Interviewer: The target is a DUF7668 domain-containing protein from Pseudomonadota: MHGTPAIDACRFIGVDAGSGTGWFHRQDQNGVQEVTGELRPAPPAKDGESEQPIPMVWRPTLARIVEAFASGDFGLDRGIPVVAPVSAETASQIRMSIADYGATLAPLPDQAWDTSVCIWYGDHWSLLVDLWTEEEGRSDLVLDARVTEAGSGYRTAVHLVYVP

The starting binder is a nanobody: QVQLQESGGGLVQPGGSLRLSCAASGFTISNFSTSWVRQAPGEGREWVSVIRSLGGITYYVDSVKGRFTIARDNVKNTLYLLMDSLKSDDTAVYYCAKRGFGGLIGEYDYWGQGTQVTVSS

This is the structural model for those sequences.
Amino acid sequence: MHGTPAIDACRFIGVDAGSGTGWFHRQDQNGVQEVTGELRPAPPAKDGESEQPIPMVWRPTLARIVEAFASGDFGLDRGIPVVAPVSAETASQIRMSIADYGATLAPLPDQAWDTSVCIWYGDHWSLLVDLWTEEEGRSDLVLDARVTEAGSGYRTAVHLVYVP
Amino acid sequence: QVQLQESGGGLVQPGGSLRLSCAASGFTISNFSTSWVRQAPGEGREWVSVIRSLGGITYYVDSVKGRFTIARDNVKNTLYLLMDSLKSDDTAVYYCAKRGFGGLIGEYDYWGQGTQVTVSS
Repeated sequence: MHGTPAIDACRFIGVDAGSGTGWFHRQDQNGVQEVTGELRPAPPAKDGESEQPIPMVWRPTLARIVEAFASGDFGLDRGIPVVAPVSAETASQIRMSIADYGATLAPLPDQAWDTSVCIWYGDHWSLLVDLWTEEEGRSDLVLDARVTEAGSGYRTAVHLVYVP
Repeated sequence: QVQLQESGGGLVQPGGSLRLSCAASGFTISNFSTSWVRQAPGEGREWVSVIRSLGGITYYVDSVKGRFTIARDNVKNTLYLLMDSLKSDDTAVYYCAKRGFGGLIGEYDYWGQGTQVTVSS
């Protein structure tokens, strides 16, 4: 049995998982963009037949949402670019869900992306982001969010935080 | 065409065990989050458990944690719910569900016919 080799610096930055480097294998996926040596993967897939990892392009925004929640800003009152306002009702529900859970929400670690998923629903992506707490690491709390296309970018909306 | 067929329900005494099955066709079960949802008489649907496609992460409603186990068999394309230490409050029709396509209803677009679980002494 061979051990897992260390991932080198040039491993799959430009090749990603096989056909996921479809910048030439499929022209129709939101238009193939020639990204010379950049960390610009193909646009998120609109594949309603399979859940996918959260695309890299959305991760910073989701992390900022969770950071705001961890600091008690459930309404996102300090504003986050490209994130829809959170209603008072939704903010209250999120606060209560976390309080009822009884743990301290932590910033998202890199491991959160190993288990969090999205799926295309025809006019938006539905996202389930696994939340982490200081006490447990990965918790039972889930951020349910939606992503839509908006112009040349994306808009994110918080749906709810819940324990299944 | 997507289809889900639940089975394995029945009448059981408190403290007993059951294993529910959900045979899936028309999609690959490991590519989606799939769930068990239950509905007691006169109640709305209650989400019970989910298994995620990525990482095999499982979630349970608090009332069943430690008693129920969700699992899937990718070879048989089948979802399972192993229920132990059953209580009268677990009496319900149990459905399996797949995330589907479209809209506000689309979180669970495909449902089976359900299987009755009755826990009574």

Numbering each chain sequentially, without an antibody scheme, how does the binder sit?

Designer: Every structure and outcome here is computed, not measured. In CDR1, the binder's Asn31 and Ser33 hydrogen-bond to target Glu51, while Phe32 rests against target Glu49 and Ile119. In CDR2, Arg52 forms a salt bridge with target Asp130, and Tyr59 lies against target Asp140 and Pro164. In CDR3, Arg99 and Phe101 meet a target strand at Tyr121.

Interviewer: What happens with F32H, R52W and F101N together?

Designer: They are expected to hurt badly. The mutant cannot be placed reliably. Tryptophan cannot replace arginine's salt bridge to target Asp130, and both phenylalanines become more polar, but no single edit can be blamed.

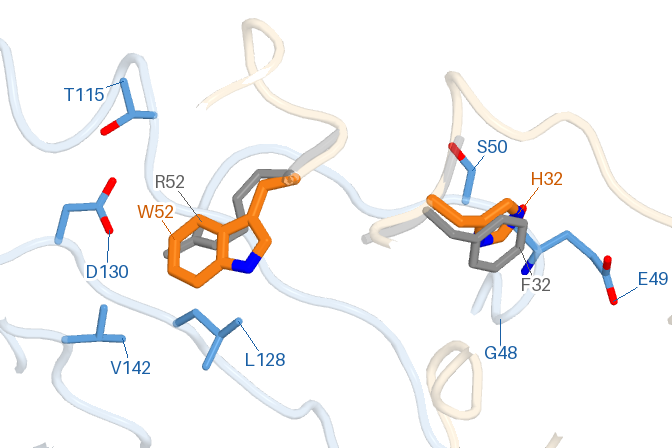
R52W and F32H overlaid on the earlier pose near target Asp130 and Glu49, with old side chains gray, new ones orange and target residues blue. Only one of the repeated predictions is pictured each time, with dashes for its possible hydrogen bonds; some don't hold up in repeat predictions, and the text doesn't count them.

Interviewer: And N31L, L54R and G103P?

Designer: That set is expected to help, and becomes the incumbent. Binder Leu31 keeps asparagine's contacts with target Ser50 and Glu51. Arg54 retains most of leucine's packing and adds a hydrogen bond to the backbone of target Asp114. Pro103 settles against target Leu160 and Tyr162, a hydrophobic surface suited to its ring, where glycine had no lasting contact. Any of these could contribute.

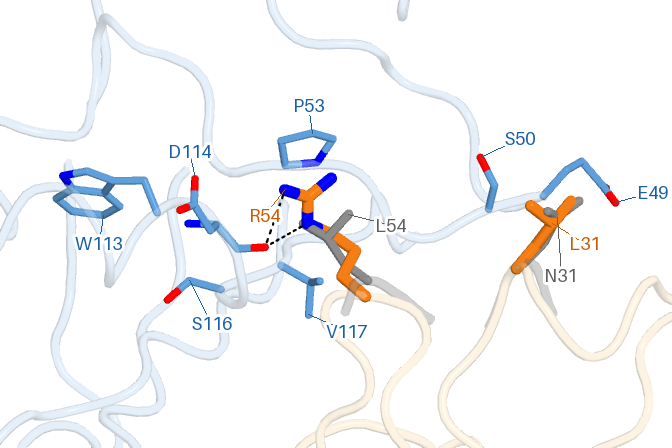
L54R and N31L near target Ser50, Pro53, Asp114 and Val117.

Interviewer: What does F101W do?

Designer: It is expected to hurt. The binder's phenylalanine touches target Leu128; tryptophan also reaches target Val117, Ile119 and Ser126 and hydrogen-bonds to Glu51. The wider contact does not explain the loss.

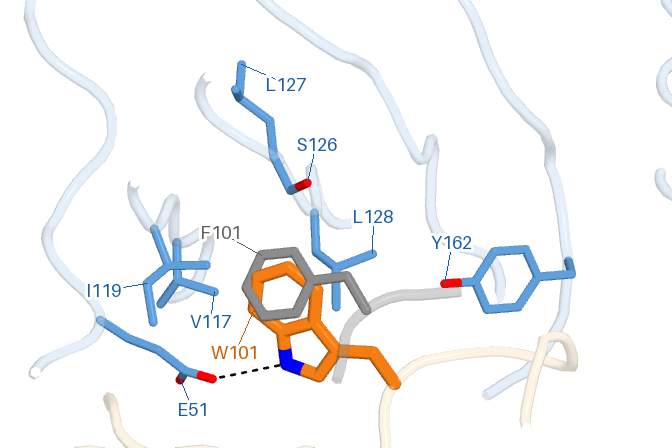
F101W among target Glu51, Val117, Ile119 and Leu128.

Interviewer: How about Y108F, further along CDR3?

Designer: This edit is expected to hurt greatly. Binder Tyr108 leans on target Tyr121 in the incumbent, and with phenylalanine no dependable arrangement emerges. Only a hydroxyl is removed, so that packing offers no clear reason.

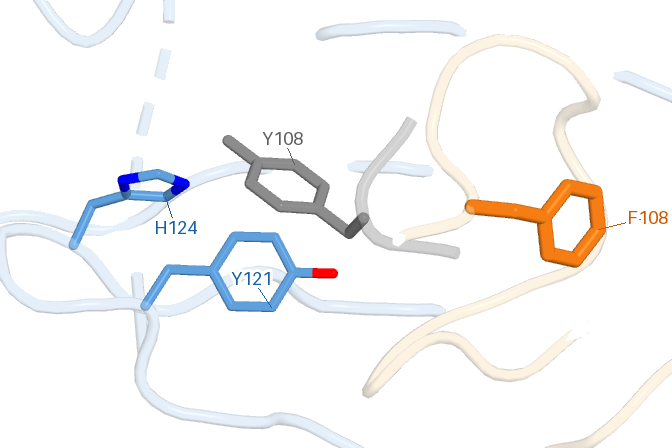
Y108F near target Tyr121 and His124.

Interviewer: And Y108W at the same position?

Designer: It is expected to help greatly, and is carried forward. Tryptophan gives up the contact with target Tyr121 and finds no stable replacement. The binder shifts, losing hydrogen bonds from its Ser33 to target Glu51 and its Tyr59 to target Asp130. In the new pose, binder Phe101 lies broadly across the target's strands, so the benefit may be indirect.

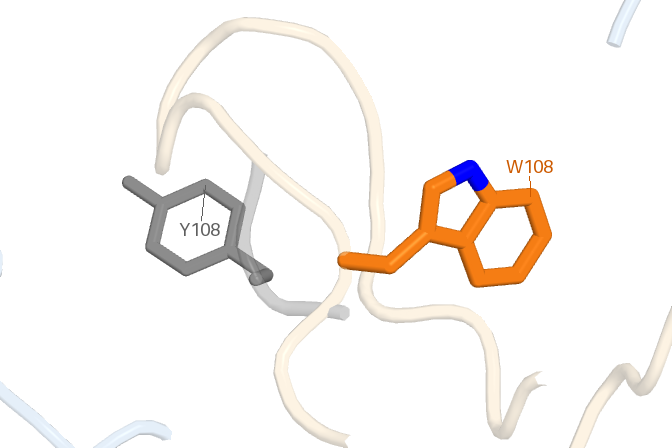
Y108W, with the old binder overlaid on the new pose.

Interviewer: What about R54L with L104N and I105L?

Designer: Together they are expected to hurt. Binder Leu54 still lies against target Pro53 and Val117, but cannot make arginine's hydrogen bond to the backbone of target Asp114. That may matter, although the pose moves, and the CDR3 edits could contribute despite having no steady contacts before or after.

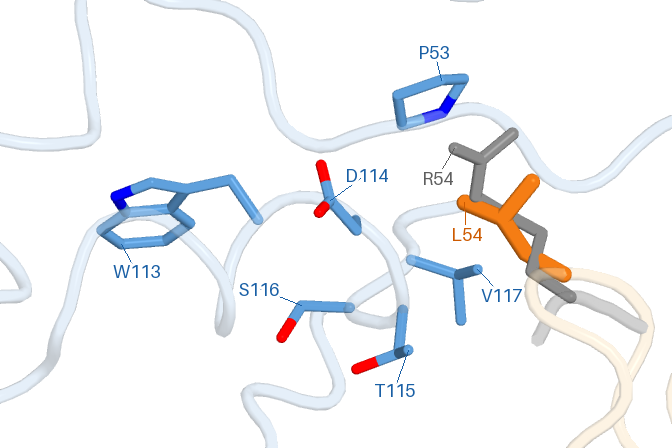
R54L beside target Pro53, Asp114, Thr115 and Val117.

Interviewer: Suppose the mutant carries R52E, F101H and L104F?

Designer: Those are expected to hurt severely, leaving no trustworthy pose. Glutamate would put a negative charge where binder Arg52 pairs with the negative target Asp130. Histidine brings polarity where binder Phe101 covers target Val117, Ile119 and Leu128. Binder Leu104 has no regular partner to lose, but the effects cannot be separated.

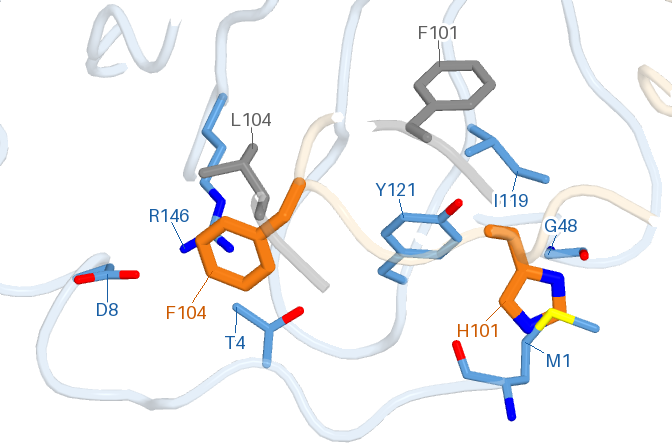
F101H and L104F overlaid on the earlier pose, with target Ile119, Tyr121 and Arg146.

Interviewer: What if L31N restores the starting residue?

Designer: That alone is expected to hurt a great deal. Either residue touches target Ser50 and pairs backbone to backbone with target Glu51. The binder moves, gaining some contacts elsewhere while its Phe101 loses target Cys118. Leucine is favored, though its own contacts do not show why.

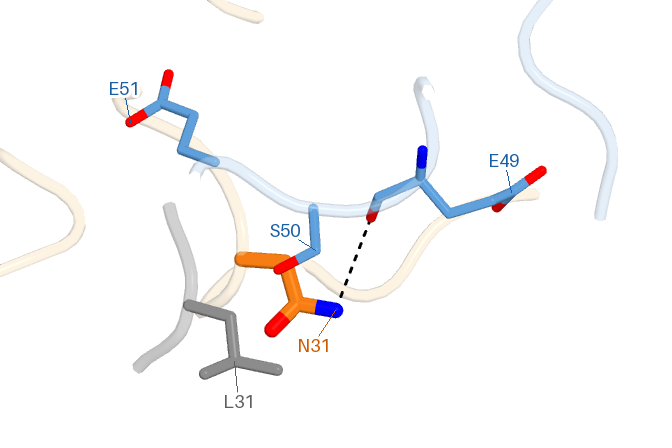
L31N beside target Glu49, Ser50 and Glu51.

Interviewer: How does G102A fare?

Designer: The added methyl is expected to hurt sharply, and the binder's placement becomes uncertain. Its Gly102 makes a backbone hydrogen bond to target Tyr162. Alanine may crowd that approach or disfavor a backbone shape that glycine allows.

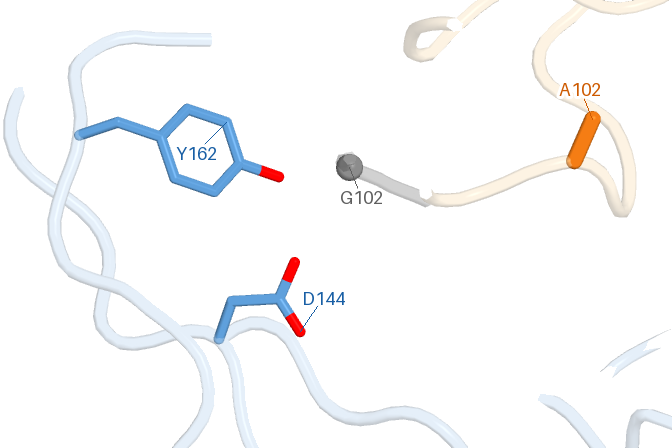
G102A overlaid on the earlier pose near target Asp144 and Tyr162.

Interviewer: And F32L paired with Y59R?

Designer: The pair is expected to hurt. In a shifted pose, the smaller binder Leu32 keeps target Glu49 and Ser50 but loses Ile119. Binder Arg59 gains a salt bridge to target Asp140 and a hydrogen bond to the Ser139 backbone, yet leaves target Pro164 and approaches the positive Arg138. Lost packing or repulsion may outweigh the gains.

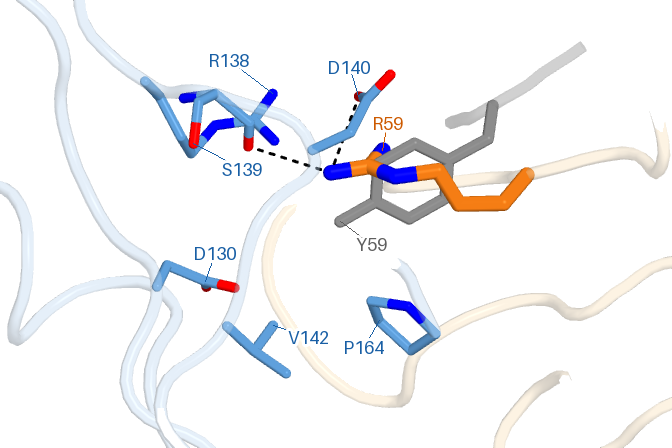
Y59R near target Arg138, Ser139, Asp140 and Pro164.

Interviewer: What comes of L31K and R52K?

Designer: They are expected to hurt considerably. Binder Lys31 keeps leucine's contacts. Lys52 preserves the salt bridge to target Asp130 but loses the hydrogen bond to the backbone of target Thr115, and the pose changes. Arginine's branched tip may serve both partners better, though losing binder Leu31 could also be responsible.

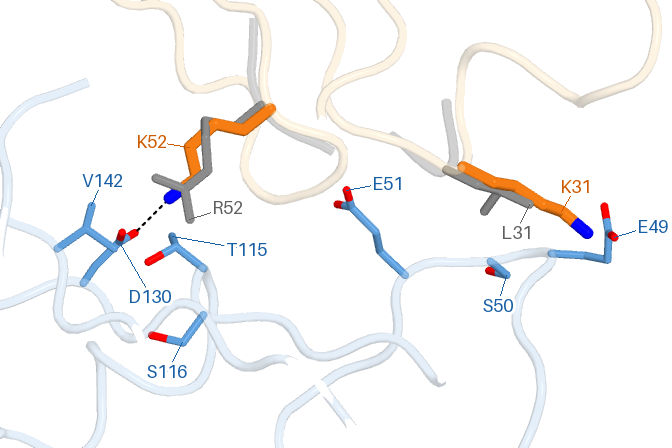
R52K and L31K with target Ser50, Glu51, Thr115 and Asp130.

Interviewer: What about F32Y alone?

Designer: It is expected to hurt badly, with no convincing complex. Binder Phe32 fits against target Glu49, Ser50 and Ile119, where an extra hydroxyl may lack room or a hydrogen-bond partner.

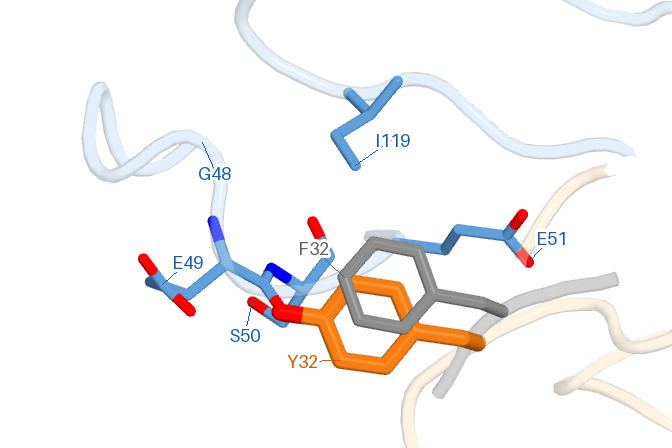
F32Y near target Glu49, Ser50 and Ile119.

Interviewer: And R54S with P103T?

Designer: These are expected to hurt heavily, and the mutant has no reliable pose. Serine may be too short to reach the backbone of target Asp114 as arginine does, while threonine lacks the rigid ring that meets target Leu160 and Tyr162. Either loss could matter.

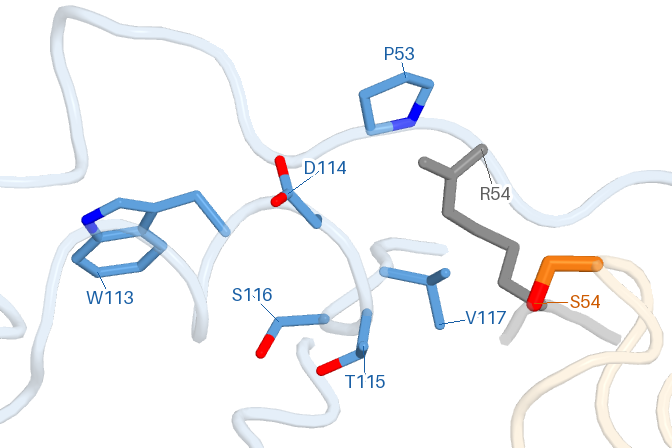
R54S near target Pro53, Asp114 and Val117.

Interviewer: What does P103R do by itself?

Designer: It is expected to hurt severely, leaving the docking unresolved. A long, charged side chain probably suits target Leu160 and Tyr162 less than compact proline, which may also hold the binder's loop in shape.

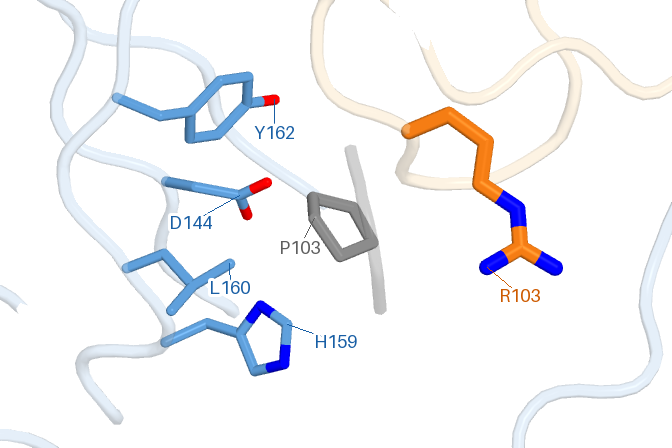
P103R overlaid on the earlier pose beside target Leu160 and Tyr162.

Interviewer: How about T34M with L104N?

Designer: This pair is expected to help, and the mutant becomes the incumbent. Neither binder position, in CDR1 and CDR3 respectively, holds a contact with the target before or after. The pose shifts, perhaps through changes in loop shape, but direct contacts do not explain the gain and neither edit is isolated.

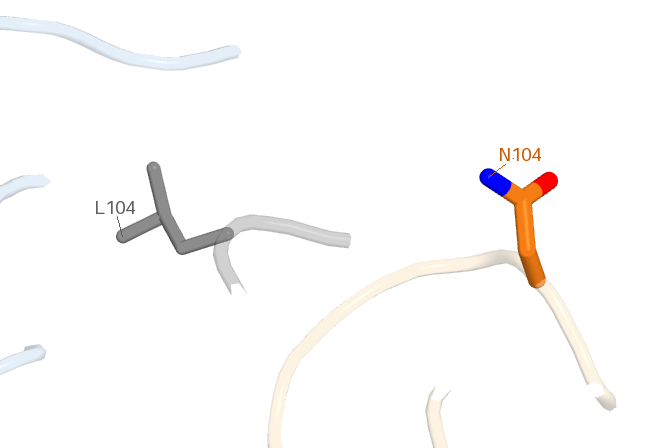
L104N, with the old binder overlaid on the new pose.

Interviewer: What happens with Y59H and F101S?

Designer: They are expected to hurt greatly, and no credible placement remains. Binder Tyr59 rests on target Asp140 and Pro164, while Phe101 spans the target strands around Ile119 and Leu128. Smaller, polar replacements probably cover these surfaces poorly, though each edit's share is unknown.

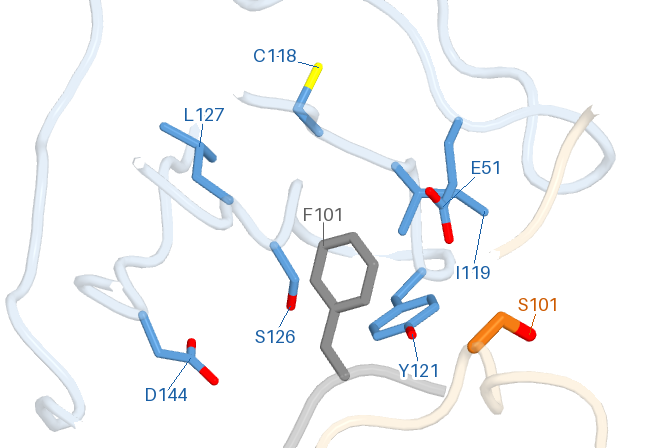
F101S overlaid on the earlier pose near target Cys118, Ile119 and Tyr121.

Interviewer: And F101N on its own?

Designer: That edit is expected to hurt badly, with the pose left in doubt. Asparagine could in principle keep the backbone hydrogen bond to target Tyr121, so the likelier cost is losing the ring against target Val117, Ile119, Leu127 and Leu128.

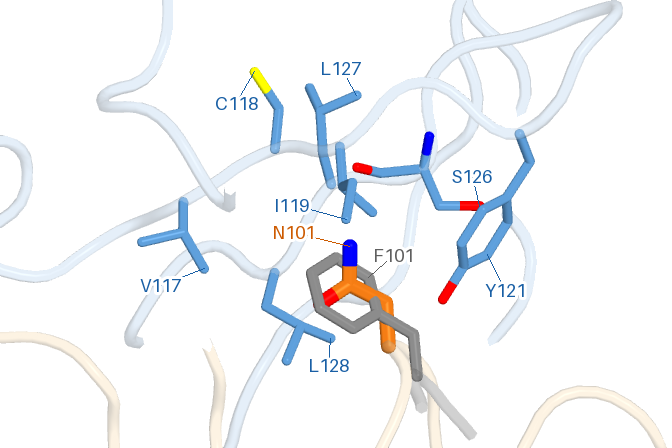
F101N overlaid on the earlier pose among target Val117, Ile119, Tyr121 and Leu128.

Interviewer: Which design comes out best overall?

Designer: The one carrying N31L, T34M, L54R, G103P, L104N and Y108W, predicted to be far better than the start: QVQLQESGGGLVQPGGSLRLSCAASGFTISLFSMSWVRQAPGEGREWVSVIRSRGGITYYVDSVKGRFTIARDNVKNTLYLLMDSLKSDDTAVYYCAKRGFGPNIGEWDYWGQGTQVTVSS

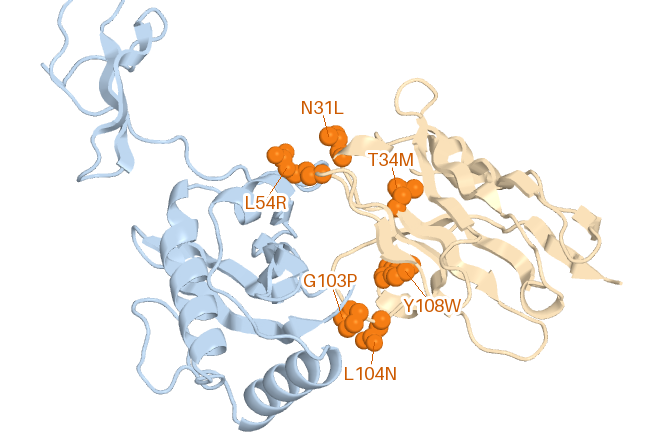
The final complex, with the target pale blue, the binder pale orange and side chains that differ from the start as orange spheres.

Interviewer: So what does this target want from a binder?

Designer: The predictions favor a close fit between CDR3 and the target's strands: phenylalanine at binder position 101 over the hydrophobic patch, glycine at 102 bonding to target Tyr162, and proline at 103 against target Leu160 and Tyr162. In CDR2, they favor Arg52 linking target Asp130 and Thr115, Arg54 reaching the backbone of target Asp114, and Tyr59 against target Pro164, although that evidence comes from combined edits. In CDR1, they favor Leu31 and Phe32 along the target loop from Glu49 to Glu51. Binder Trp108, and Met34 with Asn104, seem to help indirectly.

The predictions argue against a bulkier or more polar residue at binder position 101, arginine at 103, asparagine at 31, and even changes as small as G102A, F32Y or Y108F.